The starting design is an 89-residue minibinder that lays three β-strands across a largely helical patch on its target, a bacterial kinase.

Target sequence: MLIVLSGLPGSGKTTVARELVGRLSAVYLRIDAIEQALVSAKVLAGEVGPAGYEVAYALARSNLALGLTVVADCVNPLPVTREAWRAVAASASSRVLEVEIGCSDVAEHRRRVELRAPDIPGHALPDWASVLRHNYAPWTTDRLVIDTATVGAAEAAQRIVAAART

Starting binder: REEYYTFFFDLDDLGSNPEVTVDVDDDNGIIIVRIYINGVFAEEIEIDEDDEGGNVVATFEDSDGDEWEVRAAFYEGWVWVLLRRIRRR

Co-folded model of the target and the binder:
Amino acid sequence: MLIVLSGLPGSGKTTVARELVGRLSAVYLRIDAIEQALVSAKVLAGEVGPAGYEVAYALARSNLALGLTVVADCVNPLPVTREAWRAVAASASSRVLEVEIGCSDVAEHRRRVELRAPDIPGHALPDWASVLRHNYAPWTTDRLVIDTATVGAAEAAQRIVAAART
Amino acid sequence: REEYYTFFFDLDDLGSNPEVTVDVDDDNGIIIVRIYINGVFAEEIEIDEDDEGGNVVATFEDSDGDEWEVRAAFYEGWVWVLLRRIRRR
Repeated sequence: MLIVLSGLPGSGKTTVARELVGRLSAVYLRIDAIEQALVSAKVLAGEVGPAGYEVAYALARSNLALGLTVVADCVNPLPVTREAWRAVAASASSRVLEVEIGCSDVAEHRRRVELRAPDIPGHALPDWASVLRHNYAPWTTDRLVIDTATVGAAEAAQRIVAAART
Repeated sequence: REEYYTFFFDLDDLGSNPEVTVDVDDDNGIIIVRIYINGVFAEEIEIDEDDEGGNVVATFEDSDGDEWEVRAAFYEGWVWVLLRRIRRR
């Protein structure tokens, strides 16, 4: 099955993803890491644009077709990016679980963004101003909502595993 | 140079190879997305550059009677396009 973790930078997505992947033995696709690898390889004529998502969609489809569980970790800001994940899962005859991860405590969210240490070599972390300017479309479809202001990563992973089982 | 990118998926047909191409133009802040299936014009949609992150959706038939959905957005200097074949004739 495909599990899509969506949310703004600093929302706790990657912390939840690490807990979740350890519980599921899933293939982990982190779009930030894919994008940084493309940038570092210097194979692009310009900016990365949608290339990280296109690579992640292809890898997800291949692994789902092999019967593997895939966890995708991305901002997922647009209806088109979200529908593309649904389309990937459908193309492999796989279920999709969509998870929106946020942090409702604005002061804590800001603190996380400003104090976070880089964990991808060469990757520039966004500042708070760039997080506030992110064009993140409201969700109009059903999803599992996780608020990391009130739910720790272990509990979040347990809720996601429970939802994945049905 | 305008930064336009296209991507699409054929989700209903793992063994088929339809030729799908997308052409993108900019006409005074209106992005025009033209879709060709097997070299034949099938559909055109418009995206307002001022509606960044917006969601433009249309359904159409190609010349073979197959039904498609196009979904597109302009976001951070890029045009994002998803094409889905929703029914084969």

On binder strand 7, Trp80 rests against the target's Pro50, Tyr53, Leu78 and Thr81, flanked by the binder's Trp78 and Leu82. From strand 1, Phe7 reaches target Glu54, and Phe9 meets target Tyr57 and Val88. Strand 6 sets Arg71 against target Val80 and Glu83, and Tyr75 against neighboring loops.

Every structure and every effect on binding described here is computed, with nothing measured in the lab. Each round makes substitutions in the working design, the best binder so far.

## Round 1: Threonine at 75

What does p.Tyr75Thr do? The variant ranks about level with the starting design, which stays in place. The tyrosine lies against target Pro77, Leu78 and Asn135 and hydrogen-bonds to His134, whereas threonine only grazes Leu78 and Asn135. The ring's contacts apparently matter less than their extent suggests.

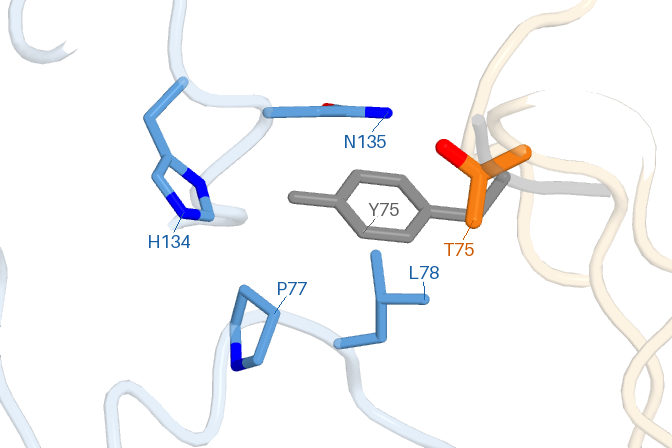
The p.Tyr75Thr site, with the old side chain in gray, the new one in orange, and target Pro77, Leu78, His134 and Asn135 in blue. These views use one predicted model apiece and draw its polar contacts as dashes; the text follows the consensus of the predictions, so the two can differ.

## Round 2: Leucine at 73

How does p.Ala73Leu fare? It comes out behind in the prediction. Leucine presses on target Leu78 and Val80, which alanine only brushes, but binder Arg71 loses target Val80 and binder Tyr75 loses target Pro77. The added bulk may displace its neighbors.

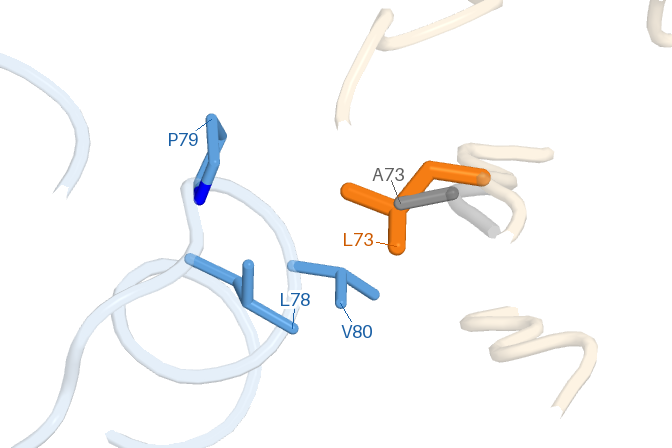
The p.Ala73Leu site beside target Leu78, Pro79 and Val80.

## Round 3: Serine at 52

Does p.Glu52Ser make a difference? The modelled interface holds about steady, and the substitution is not kept. This loop glutamate only skims target Asn135, and serine finds no lasting partner, so there seems to be little at stake.

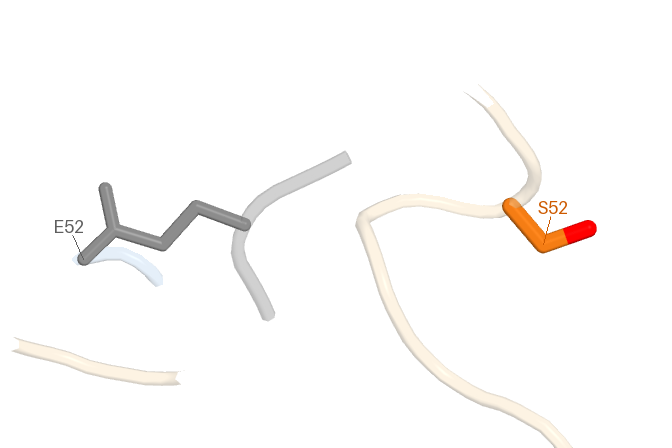
A view of p.Glu52Ser, with the old binder laid onto the new pose and no target residue near enough to draw.

## Round 4: Positions 73 and 75

What happens with p.Ala73Tyr + p.Tyr75Met? The pair ranks far lower, and the binder can no longer be placed reliably. Both original residues face target Leu78. A large ring at 73 could cause the crowding suspected in round 2, but its effect cannot be separated from the methionine's.

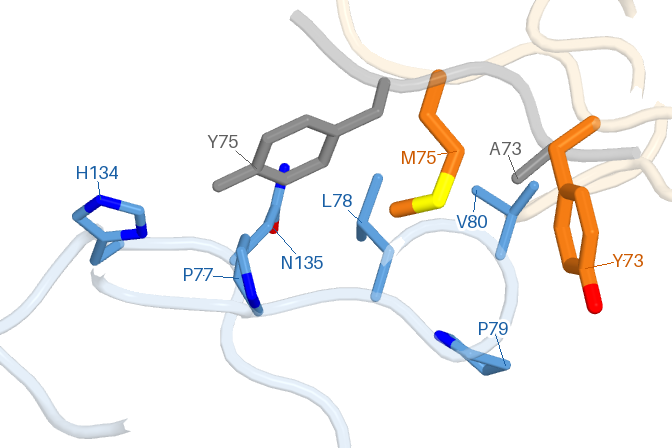
The p.Ala73Tyr + p.Tyr75Met pair with target Pro77, Leu78, Pro79, Val80, His134 and Asn135.

## Round 5: Tryptophan at 82

Where does p.Leu82Trp leave the design? It is expected to be a weaker binder. Leucine sits against Glu83 and Ala84 on a target helix, and tryptophan may be too large for that space, though the variant's pose is too uncertain to tell.

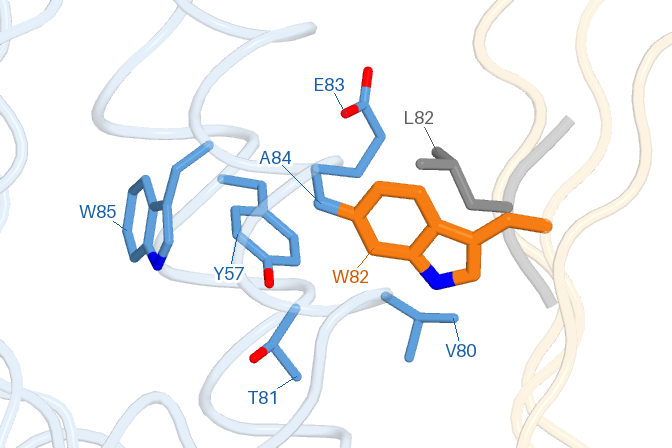
The p.Leu82Trp site among target Tyr57, Val80, Thr81, Glu83, Ala84 and Trp85.

## Round 6: Positions 55 and 84

What comes of p.Asn55Trp + p.Arg84Phe? The modelled interface deteriorates sharply, leaving no dependable pose. In the working design, Asn55 touches target Pro79, while Arg84 forms a salt bridge with target Glu83 and leans on Ala87. Phenylalanine cannot form that bridge, and tryptophan adds considerable bulk to a loop. Either could be responsible.

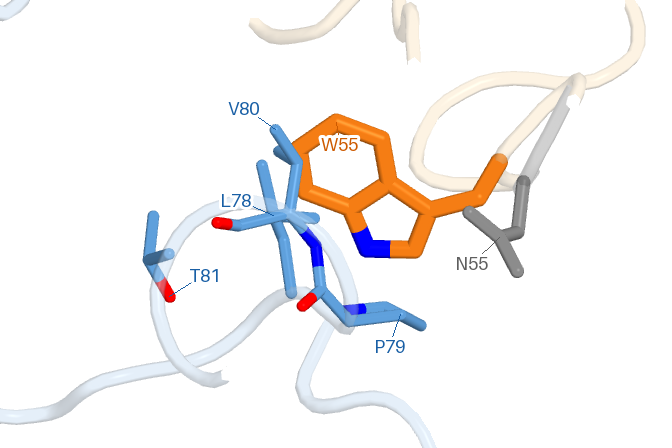
A view of p.Asn55Trp, with the variant laid onto the earlier pose, near target Leu78, Pro79, Val80 and Thr81.

## Round 7: Aspartate at 80

How does the design respond to p.Trp80Asp? It comes out far behind in the prediction, with no trustworthy placement on the target. Tryptophan's broad ring spans target Pro50, Tyr53, Leu78 and Thr81. Aspartate probably leaves this largely nonpolar patch unfilled and brings a charge that is costly to bury.

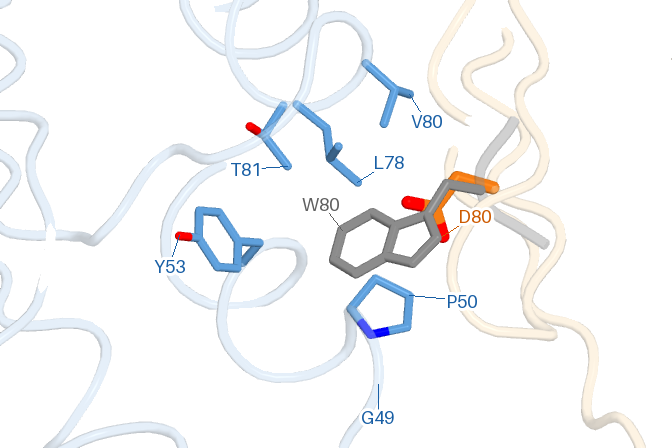
The p.Trp80Asp site with target Gly49, Pro50, Tyr53, Leu78, Val80 and Thr81.

## Round 8: Lysine at 69

What is the effect of p.Glu69Lys? The modelled interface improves greatly, and this becomes the working design. The binder's glutamate sits close to target Glu83, putting two negative charges together. Lysine makes no consistent target contact here, so the gain probably comes from relieving that repulsion. New contacts also appear elsewhere, as binder Tyr5, Phe9 and Arg71 meet target Glu54, Ala87 and Pro79, respectively.

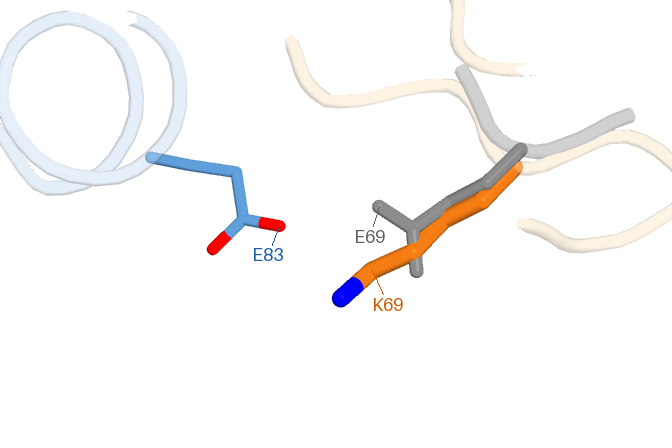
The p.Glu69Lys site and target Glu83.

## Round 9: Positions 11 and 55

How does p.Leu11Ile + p.Asn55Asp compare? It ranks higher, and both substitutions are carried forward. Position 11 gives up a faint touch on target Ala90, and position 55 stays against target Pro79, which explains little. Elsewhere, binder Lys69 now rests on target Glu83, and binder Arg71 forms a salt bridge with it, despite nearing the target's positive Arg86. That pairing may account for the gain, but neither substitution can be credited alone.

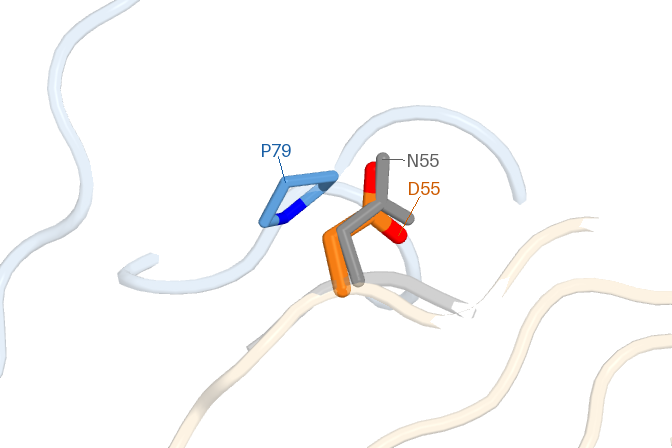
The p.Asn55Asp site beside target Pro79.

## Round 10: Positions 7, 9 and 82

What follows from p.Phe7Ile + p.Phe9Val + p.Leu82Asn? The result is expected to be a weaker binder than the working design. Ile7 keeps target Tyr57 but loses Glu54. Val9 reaches only target Ala87, where phenylalanine also covers Arg61, Val88 and Ser91. Asn82 hardly meets the helix that leucine rests on. Together, the three seem to leave the target's helices too thinly covered.

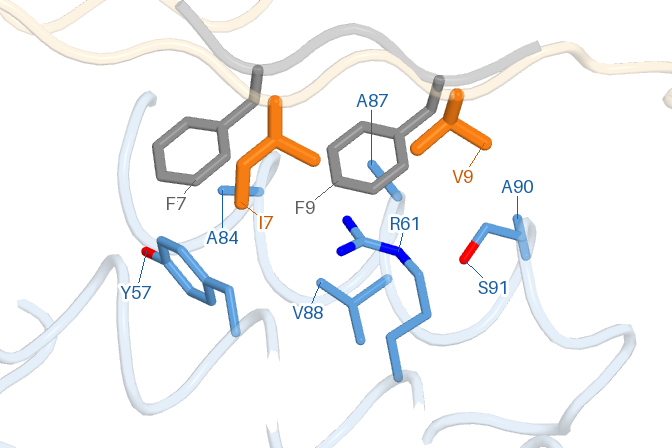
The p.Phe7Ile + p.Phe9Val sites with target residues including Tyr57, Arg61, Ala87, Val88 and Ser91.

## Round 11: Positions 73, 78 and 82

Where does p.Ala73Val + p.Trp78Gln + p.Leu82Tyr land? It ranks far lower, and the binder shifts on the target. Position 78 trades target Gly49 and Pro50 for Glu47, position 82 moves from target Glu83 and Ala84 to Pro50 and Val80, and Val73 meets target Leu78. On binder strand 1, Tyr5, Phe7 and Phe9 all shed contacts. The sheet appears to fit less well in its new position, though no single substitution can be blamed.

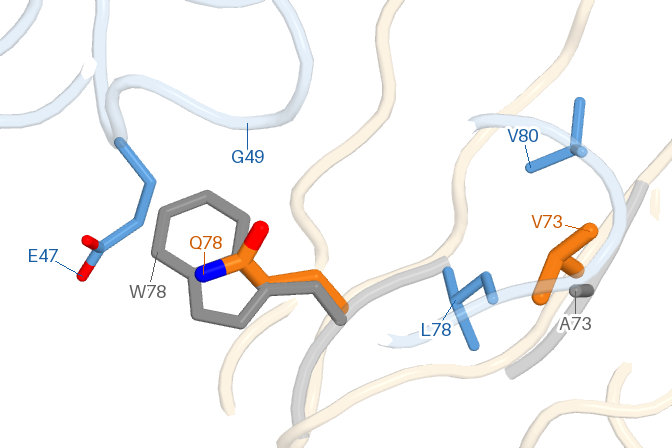
A view of p.Ala73Val + p.Trp78Gln, with the old binder laid onto the new pose, near target Glu47, Gly49, Leu78 and Val80.

## Round 12: Positions 73 and 78

What about p.Ala73Thr + p.Trp78Met? The pair comes out behind in the prediction. Thr73 settles on target Leu78, while Met78 keeps target Gly49 but exchanges Pro50 for Glu47. Binder Lys69 and Arg71 also lose their salt bridges to target Glu83. The cause could be the missing ring, since aromatics stack well on proline, or the extra bulk at 73.

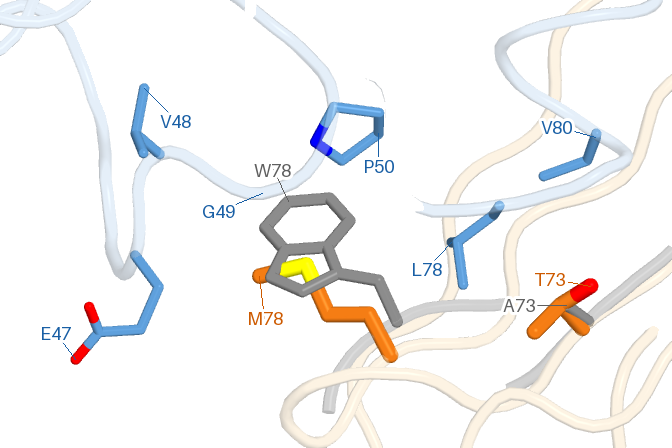
The p.Ala73Thr + p.Trp78Met sites with target Glu47, Val48, Gly49, Pro50, Leu78 and Val80.

## Round 13: Glutamate at 75

How does p.Tyr75Glu turn out? The modelled interface deteriorates. Glutamate still touches target Leu78 and Asn135, hydrogen-bonding to the latter, but gives up Pro77 and His134. Binder Phe9 also loses target Arg61. Because threonine is tolerated here in the starting design, the new charge may matter more than the lost ring.

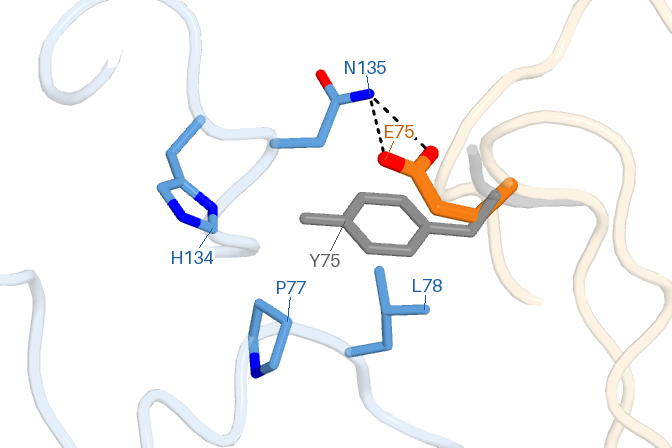
The p.Tyr75Glu site with target Pro77, Leu78, His134 and Asn135.

## Round 14: Positions 6, 15 and 81

What does p.Thr6Val + p.Gly15Pro + p.Val81Ile bring? The variant is expected to be a stronger binder and becomes the working design. Positions 6 and 15 have no stable target contact before or after, and position 81 only skims target Val80. Binder Glu52 gains contact with target Asn135, while binder Arg84 sits less closely on target Glu83.

These contacts do not explain the gain. Valine and isoleucine suit strands and proline stiffens loops, so a steadier binder fold is one possibility.

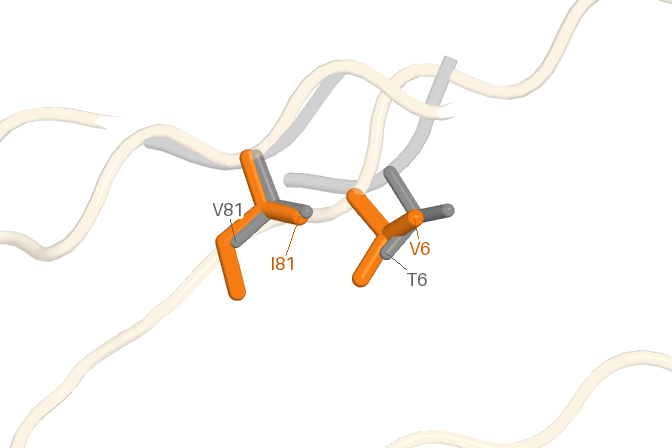
The p.Thr6Val + p.Val81Ile sites, with no target residue close enough to draw.

## Round 15: Arginine at 82

What does p.Leu82Arg change? The design ranks lower, so leucine stays. Arginine keeps contact with target Glu83 and Ala84 and adds a salt bridge to Glu83. Some contacts form elsewhere, but binder Tyr5 loses target Pro50 and Glu54, including its hydrogen bond. Accommodating the long, charged side chain may cost more than the bridge returns.

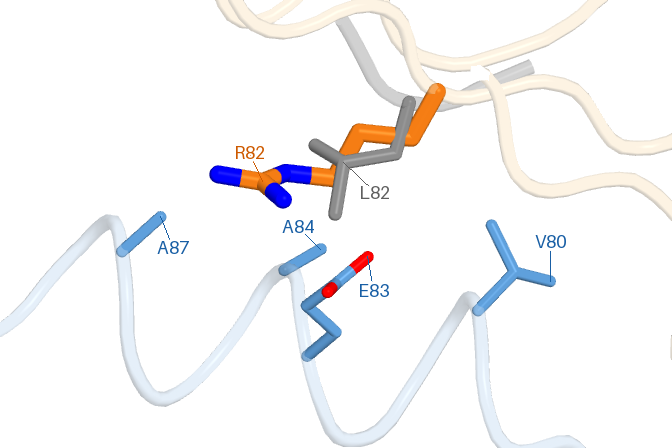
The p.Leu82Arg site with target Val80, Glu83, Ala84 and Ala87.

## What the predictions favor

The best design overall comes from round 14 and ranks far higher than the start. It carries p.Thr6Val + p.Leu11Ile + p.Gly15Pro + p.Asn55Asp + p.Glu69Lys + p.Val81Ile, and its interface is predicted with confidence.

Final binder: REEYYVFFFDIDDLPSNPEVTVDVDDDNGIIIVRIYINGVFAEEIEIDEDDEGGDVVATFEDSDGDEWKVRAAFYEGWVWILLRRIRRR

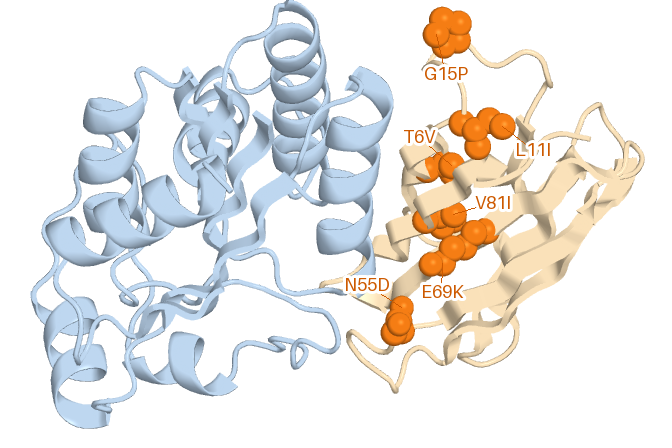
The final complex, with the target in pale blue, the binder in pale orange, and side chains that differ from the start as orange spheres.

The predictions favor aromatic side chains over the target's Pro50 region and adjoining helices. Binder Trp80 covers target Pro50, Tyr53 and Thr81, and binder Trp78 lies on target Gly49 and Pro50. Binder Tyr5 and Phe7 meet target Pro50 and Glu54, while binder Phe9 covers target Ala87 and Val88. Among these, only Trp80 is tested by a lone substitution.

Around target Glu83, they favor positive partners at binder positions 69, 71 and 84, with removal of the acid at 69 giving the clearest gain. That preference stops at binder position 82, where a medium-sized, nonpolar leucine outranks both arginine and tryptophan.

Binder position 73 appears best kept small, since every variant that enlarges it falls behind, and position 75 accepts an uncharged tyrosine or threonine. The predictions argue against acids at binder positions 69, 75 and 80, and against extra bulk at 73 or 82, even when it adds a local contact.